Target, a phage protein from Paenibacillaceae: MSDFTVIFTDDTELAEHEAVNKGYRNDVFVKIQEDYYNLKVYDIVRLKQDFESEVEAYGYYSVEPNLVLVTEVSTDNVMKIIAQLYEDGYFHHLKPVDKKIFDLV

Starting nanobody, numbered sequentially along the chain: EVQLQASGGGLVQAGGSLRLSCAASRSISRFLFMGWYRQAPGKQRELVASILSSGRTGYPDSVKGRFAISRDNAENTVYLQMNSLKPEDTAVYYCNTFDSIGREFWGQGTQVTVSS

Modelled complex:
């Protein structure tokens, strides 16, 4: 039925708990056919914190094309949002990651 | 636009230990991948340790159990702890990264020499 697979490279309960608490995870990959796409998932509280930190350090915050802002960085919510992004054609606008990052994992 | 500085190489006797450092000029907390490669004379460059953004690590069988990669986000540095070193570990070691948007960067090499 679905034409995509969601992969968390750290799929432990501890990692999920930490992602919800800190409002961020970037170990989210979506496999579509032969390609892998990375998502950087934020809640608004964490995004504001990173924005302020980056502006203080570098003068700006560059919003990456693979940044997705959600209400909660829980596995269930991320899964629902990825399904909706897939249906909306979101991944047509992303570049897949270089597969070398998975050579040993 | 990240610069990587590898250091910590040197001469060590077989069975010894060495820790390599790879310091980044930018925050590494959002990088997709940091890795250590090595290249011995006459050999192809090979990946010997990787750490993903999640913290998941990987090693080939030739070094598994002897090498450990770790990162320190506060210091913007990735480490390679090398234990139980063998003469066959002699090589130039390079660090490599893919940043938060997938751009690839390489550091300069640091020489590791393991004497028998």
């Amino acid at each position: 039925m679905s034409d995509f697979t969601v992969i968390f490279t750290d799929d432990t309960e501890l990692a999920e708990h930490e992602a919800v608490n800190k409002g961020y995870r970037n170990d989210v990959f979506v496999k579509i056919q032969e390609d892998y796409y990375n998502l950087k998932v934020y809640d608004i509280v964490r995004l504001k914190q990173d924005f302020e930190s980056e502006v203080e350090a570098y003068g700006y915050y560059s919003v990456e094309p693979n940044l997705v802002l959600v209400t909660e960085v829980s596995t269930d919510n991320v899964m629902k949002i990825i399904a909706q992004l897939y249906e909306d054609g979101y991944f047509h606008h992303l570049k897949p990651v270089d597969k070398k990052i998975f050579d040993l994992v | 636009e990240v610069q990587l500085q590898a250091s910590g190489g040197g001469l060590v006797q077989a069975g010894g230990s060495l820790r390599l450092s790879c310091a980044a000029s930018r925050s590494i907390s959002r990088f997709l991948f940091m890795g250590w490669y090595r290249q011995a004379p006459g050999k192809q460059r090979e990946l010997v340790a990787s750490i993903l953004s999640s913290g998941r690590t990987g090693y080939p069988d030739s070094v598994k159990g002897r090498f450990a990669i770790s990162r320190d986000n506060a210091e913007n540095t990735v480490y390679l702890q090398m234990n139980s070193l063998k003469p066959e570990d002699t090589a130039v070691y390079y660090c490599n990264t893919f940043d938060s948007i997938g751009r690839e960067f390489w550091g300069q090499g640091t020489q590791v020499t393991v004497s028998s």

All structures and outcomes here come from computational prediction, not from experiment.

## Step 1: positions 31 and 98

The binder's F31 has no steady target contact, while its F98 packs on the target's D98 and I101. In the model, do F to Q at position 31 and F to H at position 98 tighten or loosen the complex?

Result: They loosen the modelled complex, leaving no reliable pose. Losing F98's hydrophobic packing may matter, but so may F31. The starting design stays.

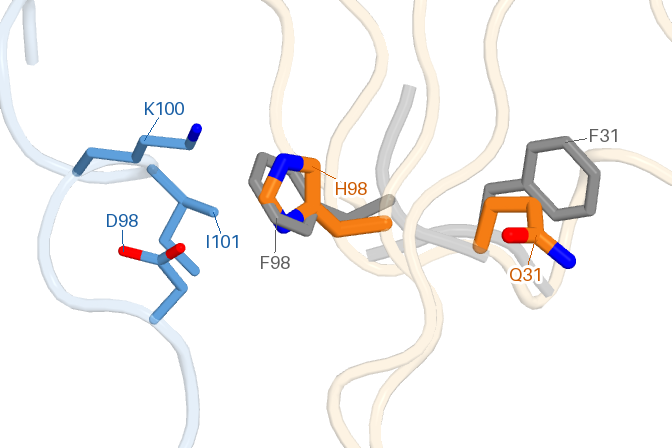
Mutations at 31 and 98 near the target's D98, K100 and I101, with old side chains gray, new ones orange and target residues blue. Here and below, any dashes link polar atoms that lie close in one sampled model; the text counts only contacts that most of the models share.

## Step 2: positions 59 and 100

The binder's Y59 grazes the target's L104, and its S100 hydrogen-bonds to the target's E64. How would binding shift with Y to K at position 59 and S to T at position 100?

Result: It is predicted to weaken, and both mutations are dropped. The binder cannot be placed confidently, so contacts offer no explanation.

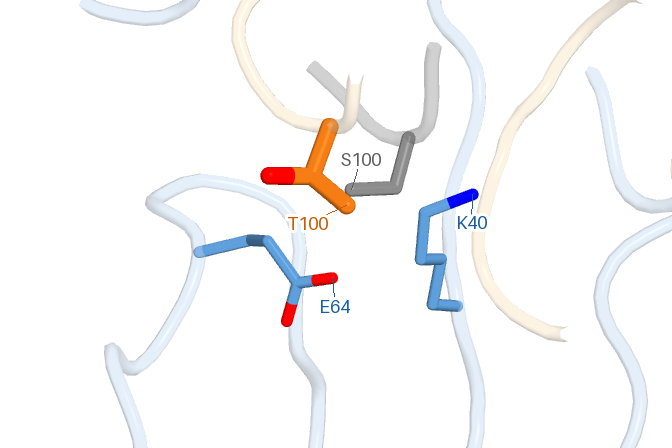
S to T at position 100, with the target's K40 and E64.

## Step 3: positions 33 and 53

The binder's F33 rests on the target's I101, and its S53 hydrogen-bonds to the target's N26, backbone included. What do F to R at position 33 and S to Q at position 53 do to affinity?

Result: They raise predicted affinity, and both are carried forward. R33 still packs on the target's I101, Q53 bonds to and packs on its N26, and the binder's L47 gains contact with its D103. Arginine may suit this acidic neighborhood, though either mutation could be responsible.

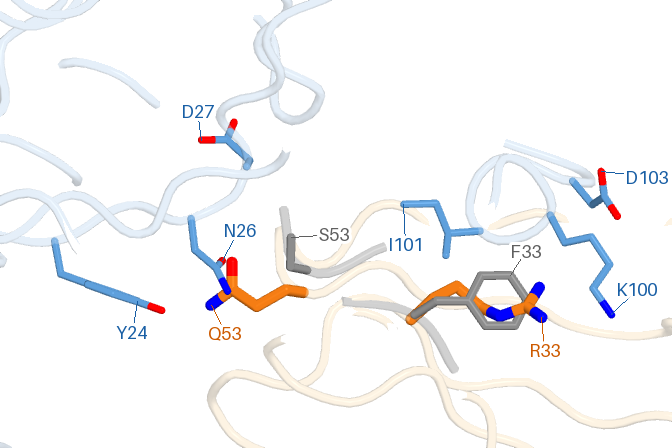
Mutations at 33 and 53, with the target's N26, I101 and D103.

## Step 4: positions 30 and 33

In the best design so far, R30 touches the target's Y24, N26 and Y42 and forms a salt bridge with its D50. The binder's R33 lies on the target's I101. How would you describe the impact of R to W at position 30 and R to Y at position 33?

Result: Strongly negative, the model predicts, and neither is kept. No dependable pose emerges. Removing two positive charges, one of them in a salt bridge, probably suits this acidic target poorly.

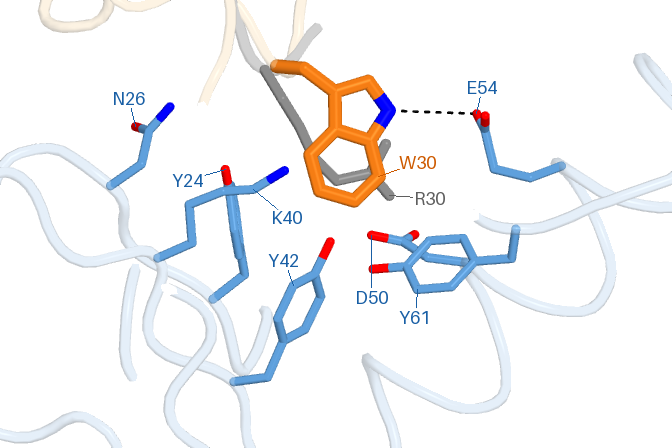
R to W at position 30, with the target's Y24, Y42 and D50.

## Step 5: positions 30 and 33 again

With the same arginines and contacts in place, do R to N at position 30 and R to K at position 33 tighten or loosen the modelled complex?

Result: They loosen it and are discarded. K33 keeps the target's I101 and bonds to the backbone of its K100 and D103, but N30 retains only a backbone bond to its N26. The lost salt bridge and aromatic contacts plausibly outweigh the gains.

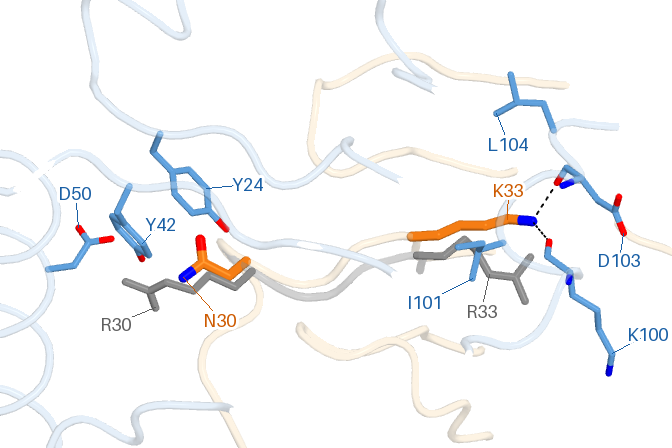
Mutations at 30 and 33, with the target's Y42, D50, I101 and D103.

## Step 6: positions 50 and 59

The binder's S50 lightly brushes the target's D103, L104 and V105, and its Y59 just reaches L104. How would binding shift with S to H at position 50 and Y to V at position 59?

Result: It is expected to weaken, so neither stays. The pose is uncertain. Histidine may crowd the target's tail, or Y59 may support the binder's own fold.

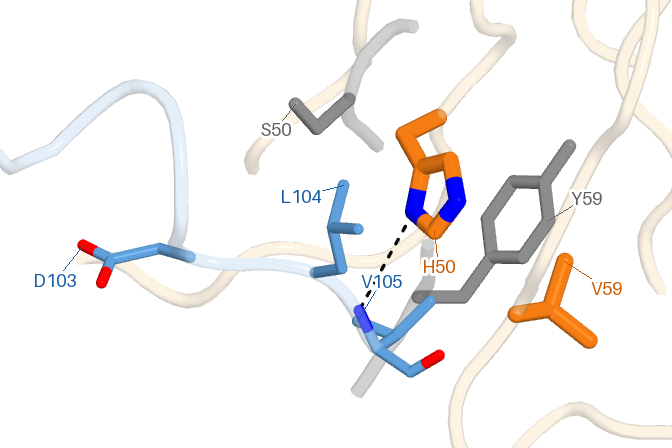
Mutations at 50 and 59, with the target's D103, L104 and V105.

## Step 7: positions 26 and 58

The binder's R26 hydrogen-bonds to the target's Y60, and its G58 skims the target's L104 and V105. What do R to N at position 26 and G to R at position 58 do to affinity?

Result: They lower predicted affinity sharply and are dropped. No convincing pose remains. Asparagine may fall short of the target's Y60, and arginine may not fit where glycine sat.

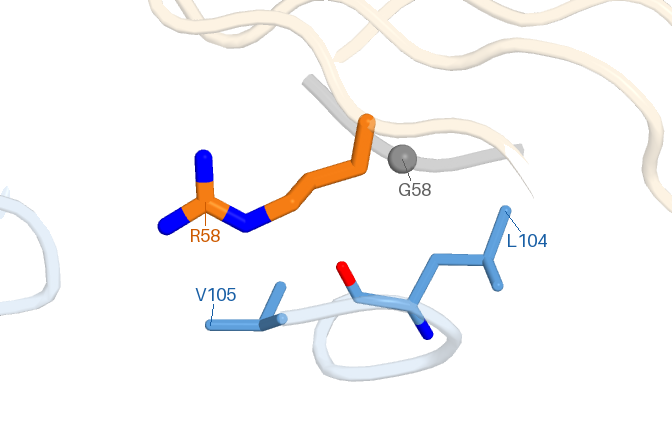
G to R at position 58, with the target's L104 and V105.

## Step 8: positions 53 and 54

The binder's Q53 bonds to and packs on the target's N26, while its S54 touches the target's D10. What is the impact of Q to L at position 53 and S to Y at position 54?

Result: Negative in the prediction, so both are left behind. L53 packs on the target's N26 without a hydrogen bond, and Y54 lies against its D10 and D27. These polar loops seem poorly served by hydrophobic bulk.

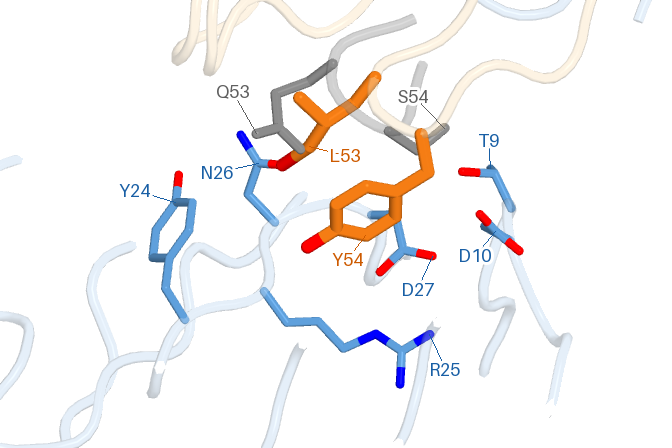
Mutations at 53 and 54, with the target's D10, N26 and D27.

## Step 9: positions 53 and 101

The binder's Q53 still bonds to the target's N26, and the binder's I101 packs on the target's E64. Do Q to S at position 53 and I to Q at position 101 tighten or loosen the complex?

Result: They tighten the modelled complex, and both are carried forward. The restored S53 bonds to the target's N26, and Q101 packs on its E64. A polar amide may suit glutamate better than isoleucine does, though its effect is not isolated.

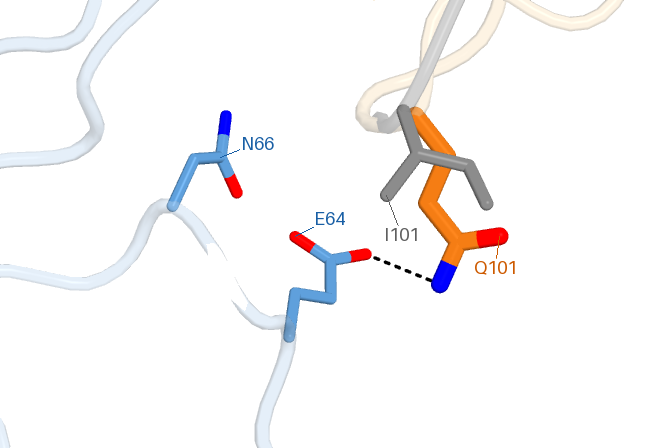
I to Q at position 101, with the target's E64 and N66.

## Step 10: positions 58 and 100

The binder's G58 sits by the target's L104 and V105, and its S100 hydrogen-bonds to the target's K40 and E64. How would binding shift with G to S at position 58 and S to F at position 100?

Result: It is predicted to weaken greatly, and neither is kept. The model finds no trustworthy placement. Phenylalanine may be too large and nonpolar for this charged spot, and losing glycine may also hurt.

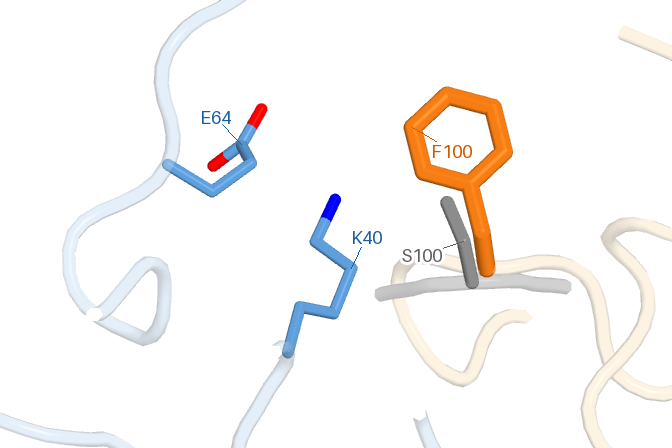
S to F at position 100, with the target's K40 and E64.

## Step 11: positions 54 and 59

The binder's S54 hydrogen-bonds to the target's T9, while its Y59 grazes the target's L104. What do S to K at position 54 and Y to D at position 59 do to affinity?

Result: They lower computed affinity and are dropped. D59 stays marginal, and K54 touches the target's D10 and D27 without a salt bridge. Losing serine's bond may be the cost, although the binder's R56 now bonds to the backbone of the target's T9.

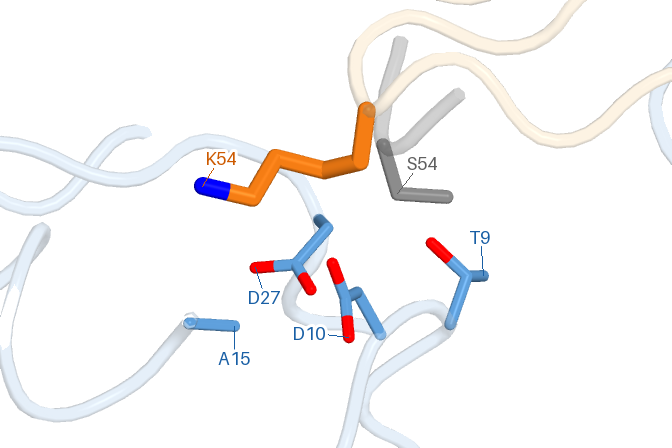
S to K at position 54, with the target's T9, D10 and D27.

## Step 12: positions 54 and 58

The binder's S54 bonds to the target's T9, and its G58 lies near the target's L104 and V105. How would you describe the impact of S to R at position 54 and G to H at position 58?

Result: Strongly negative in the model, so neither stays. No pose is credible, perhaps because two tight spots receive large side chains.

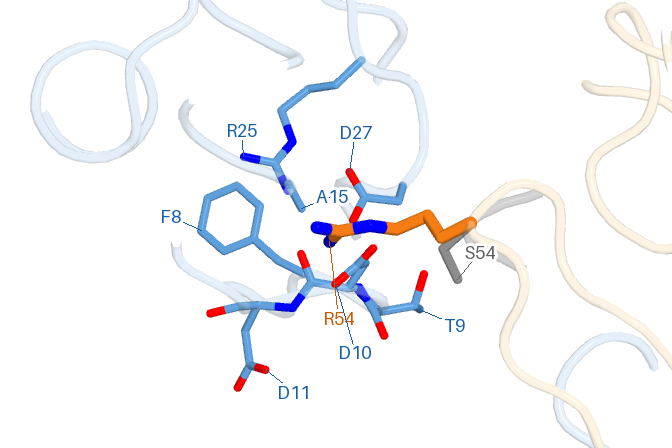
S to R at position 54, laid onto the earlier pose, with the target's T9, D10 and D27.

## Step 13: positions 30 and 100

The binder's R30 touches the target's Y24 and N26 and forms salt bridges with its D50 and E54. The binder's S100 bonds to the target's K40 and E64. Do R to K at position 30 and S to D at position 100 tighten or loosen the complex?

Result: They tighten the predicted complex, and both are carried forward. K30 keeps the target's Y24, N26 and D50 and bonds to its Y42, though it loses E54 and nears the positive R46. The binder's D100 forms a salt bridge with the target's K40, and its L32 and L52 gain packing on the target's I101. The new charge pair plausibly helps, but neither mutation is tested alone.

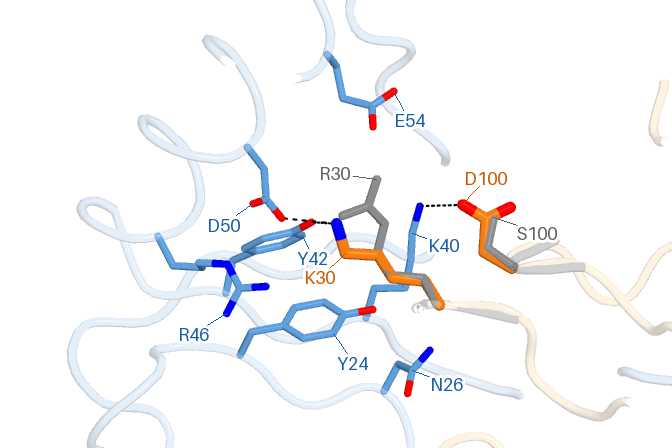
Mutations at 30 and 100, with the target's K40, Y42, R46 and D50.

## Step 14: positions 33 and 98

The binder's R33 and F98 both pack on the target's I101, and F98 also meets the target's D98 and K100. How would binding shift with R to D at position 33 and F to L at position 98?

Result: It is expected to weaken greatly, and both are discarded. The pose becomes unreliable. Aspartate may repel nearby acidic residues, and leucine offers less surface than the ring.

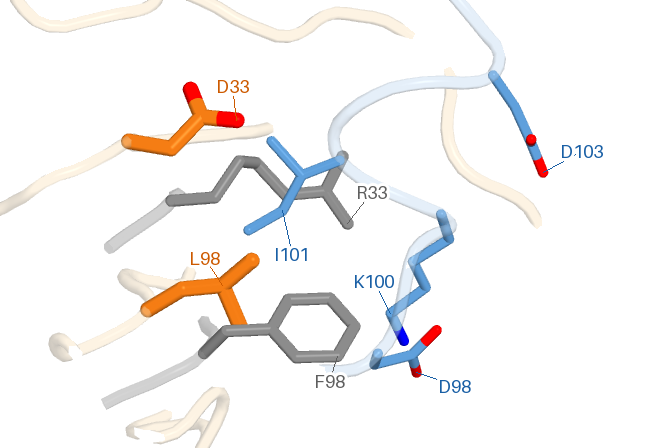
Mutations at 33 and 98, with the target's D98, K100, I101 and D103.

## Step 15: positions 54 and 98

The binder's S54 bonds to the target's T9 and touches its D10, while F98 covers the target's D98, K100 and I101. What do S to T at position 54 and F to L at position 98 do to affinity?

Result: They cut predicted affinity steeply and are dropped. T54 touches the target's D10 and D27 but loses the T9 bond. L98 no longer reaches the target's D98, and the binder's L52 leaves the target's I101. Even conservative swaps seem to disturb this fit.

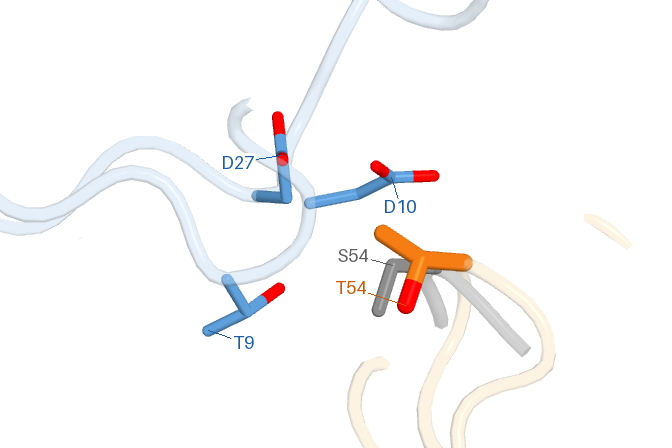
S to T at position 54, with the target's T9, D10 and D27.

## Step 16: positions 50 and 54

The binder's S50 brushes the target's I101 and D103 through V105, and its S54 meets the target's T9 and D10. What is the impact of S to R at position 50 and S to R at position 54?

Result: Strongly negative, by prediction, and neither is kept. The binder docks differently, with R50 making no steady contact and R54 forming salt bridges with the target's D10 and D27, close to its positive R25. The new bridges apparently cannot repay the loss of the earlier fit.

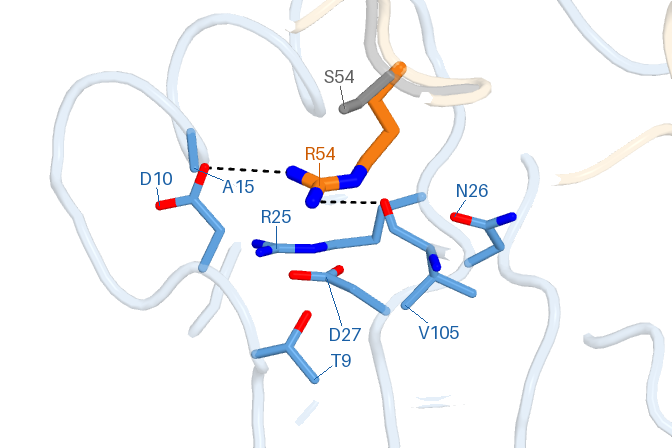
S to R at position 54, with the old binder laid onto the new pose, near the target's D10, R25 and D27.

## Step 17: positions 53 and 56

The binder's S53 hydrogen-bonds to the target's N26, and its R56 to the backbone of the target's V105. Do S to M at position 53 and R to M at position 56 tighten or loosen the complex?

Result: They loosen the modelled complex considerably and are dropped. Each methionine merely packs on the same partner, and the binder's S54 loses its bond to the target's T9. The missing hydrogen bonds are the likely cost.

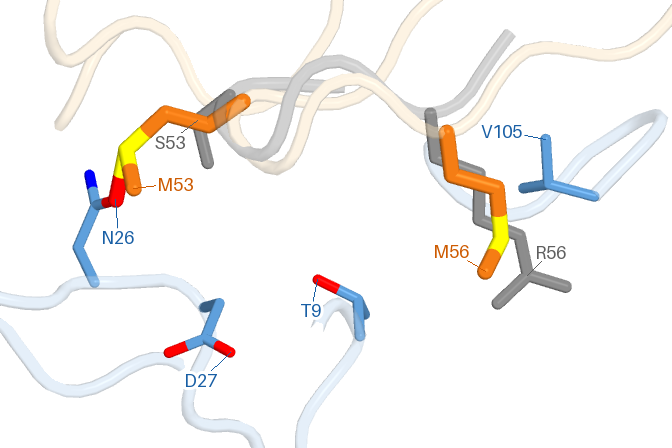
Mutations at 53 and 56, with the target's T9, N26 and V105.

## Step 18: positions 58 and 100

The binder's G58 skims the target's L104 and V105, and its D100 pairs with the target's K40. How would binding shift with G to A at position 58 and D to S at position 100?

Result: It is predicted to weaken greatly, so neither stays. A58 packs on the target's L104, S100 only grazes its N38, K40 and N66, and the binder's L52 loses the target's I101. The broken salt bridge may matter, but so may the added methyl, since serine served at 100 in earlier designs.

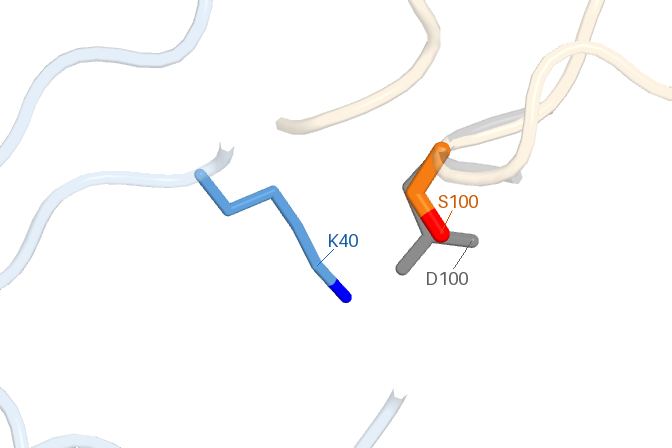
D to S at position 100, with the target's K40.

## Step 19: positions 32 and 58

The binder's L32 packs on the target's N38 and I101, and its G58 borders the target's L104 and V105. What do L to R at position 32 and G to M at position 58 do to affinity?

Result: They lower computed affinity sharply and are discarded. The binder has no convincing placement. Arginine may bury a charge in a largely hydrophobic spot, and methionine may crowd the target's tail.

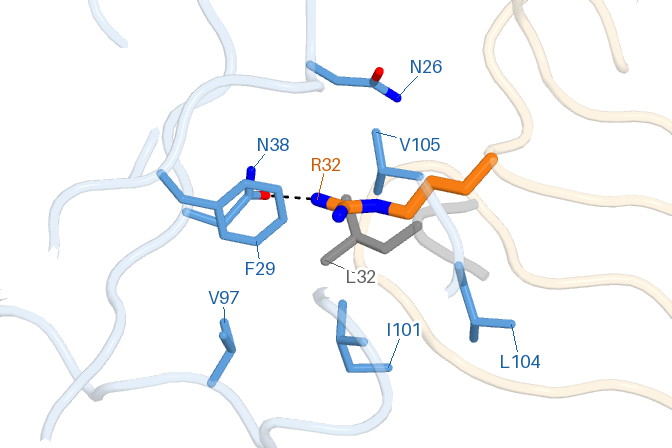
L to R at position 32, with the target's N38, V97 and I101.

## What this target wants

The best design overall comes from step 13: EVQLQASGGGLVQAGGSLRLSCAASRSISKFLRMGWYRQAPGKQRELVASILSSGRTGYPDSVKGRFAISRDNAENTVYLQMNSLKPEDTAVYYCNTFDDQGREFWGQGTQVTVSS

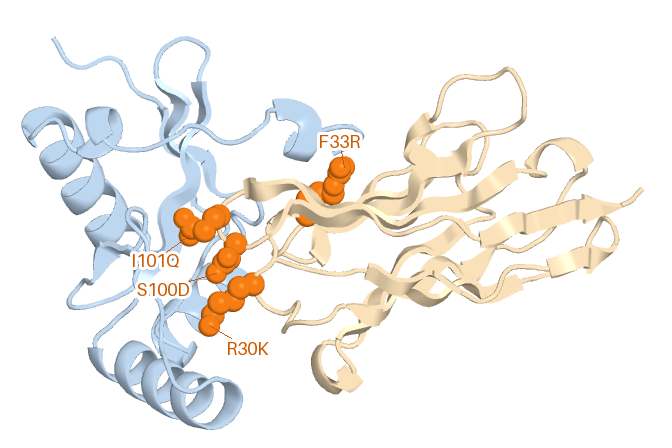
The final complex, with the target pale blue, the binder pale orange and side chains that differ from the start as orange spheres.

This design carries K30, R33, Q101 and D100 and is predicted to bind far better than the start, with a moderately confident interface. Mutations always come in pairs, so individual preferences are inferences.

The predictions favor a packed core around the target's I101, formed by the binder's L32, R33, L52 and aromatic F98, with its L47 and P60 against the target's L104. They also favor matched charges: a long positive side chain at binder position 30 for the target's D50, aspartate at 100 for the target's K40, and glutamate at 104 for the target's K100. Hydrogen bonds complete the fit, from the binder's S53, S54 and R56 to the target's N26, T9 and V105 backbone respectively, while the binder's polar Q101 rests on the target's E64.

The predictions argue against removing the positive charge at binder position 30 or 33, putting hydrophobic residues at 53, enlarging S50 or S54, and replacing F98 or Y59. Glycine at 58 looks especially worth keeping: it makes little contact, yet every variant that replaces it is predicted to bind far worse.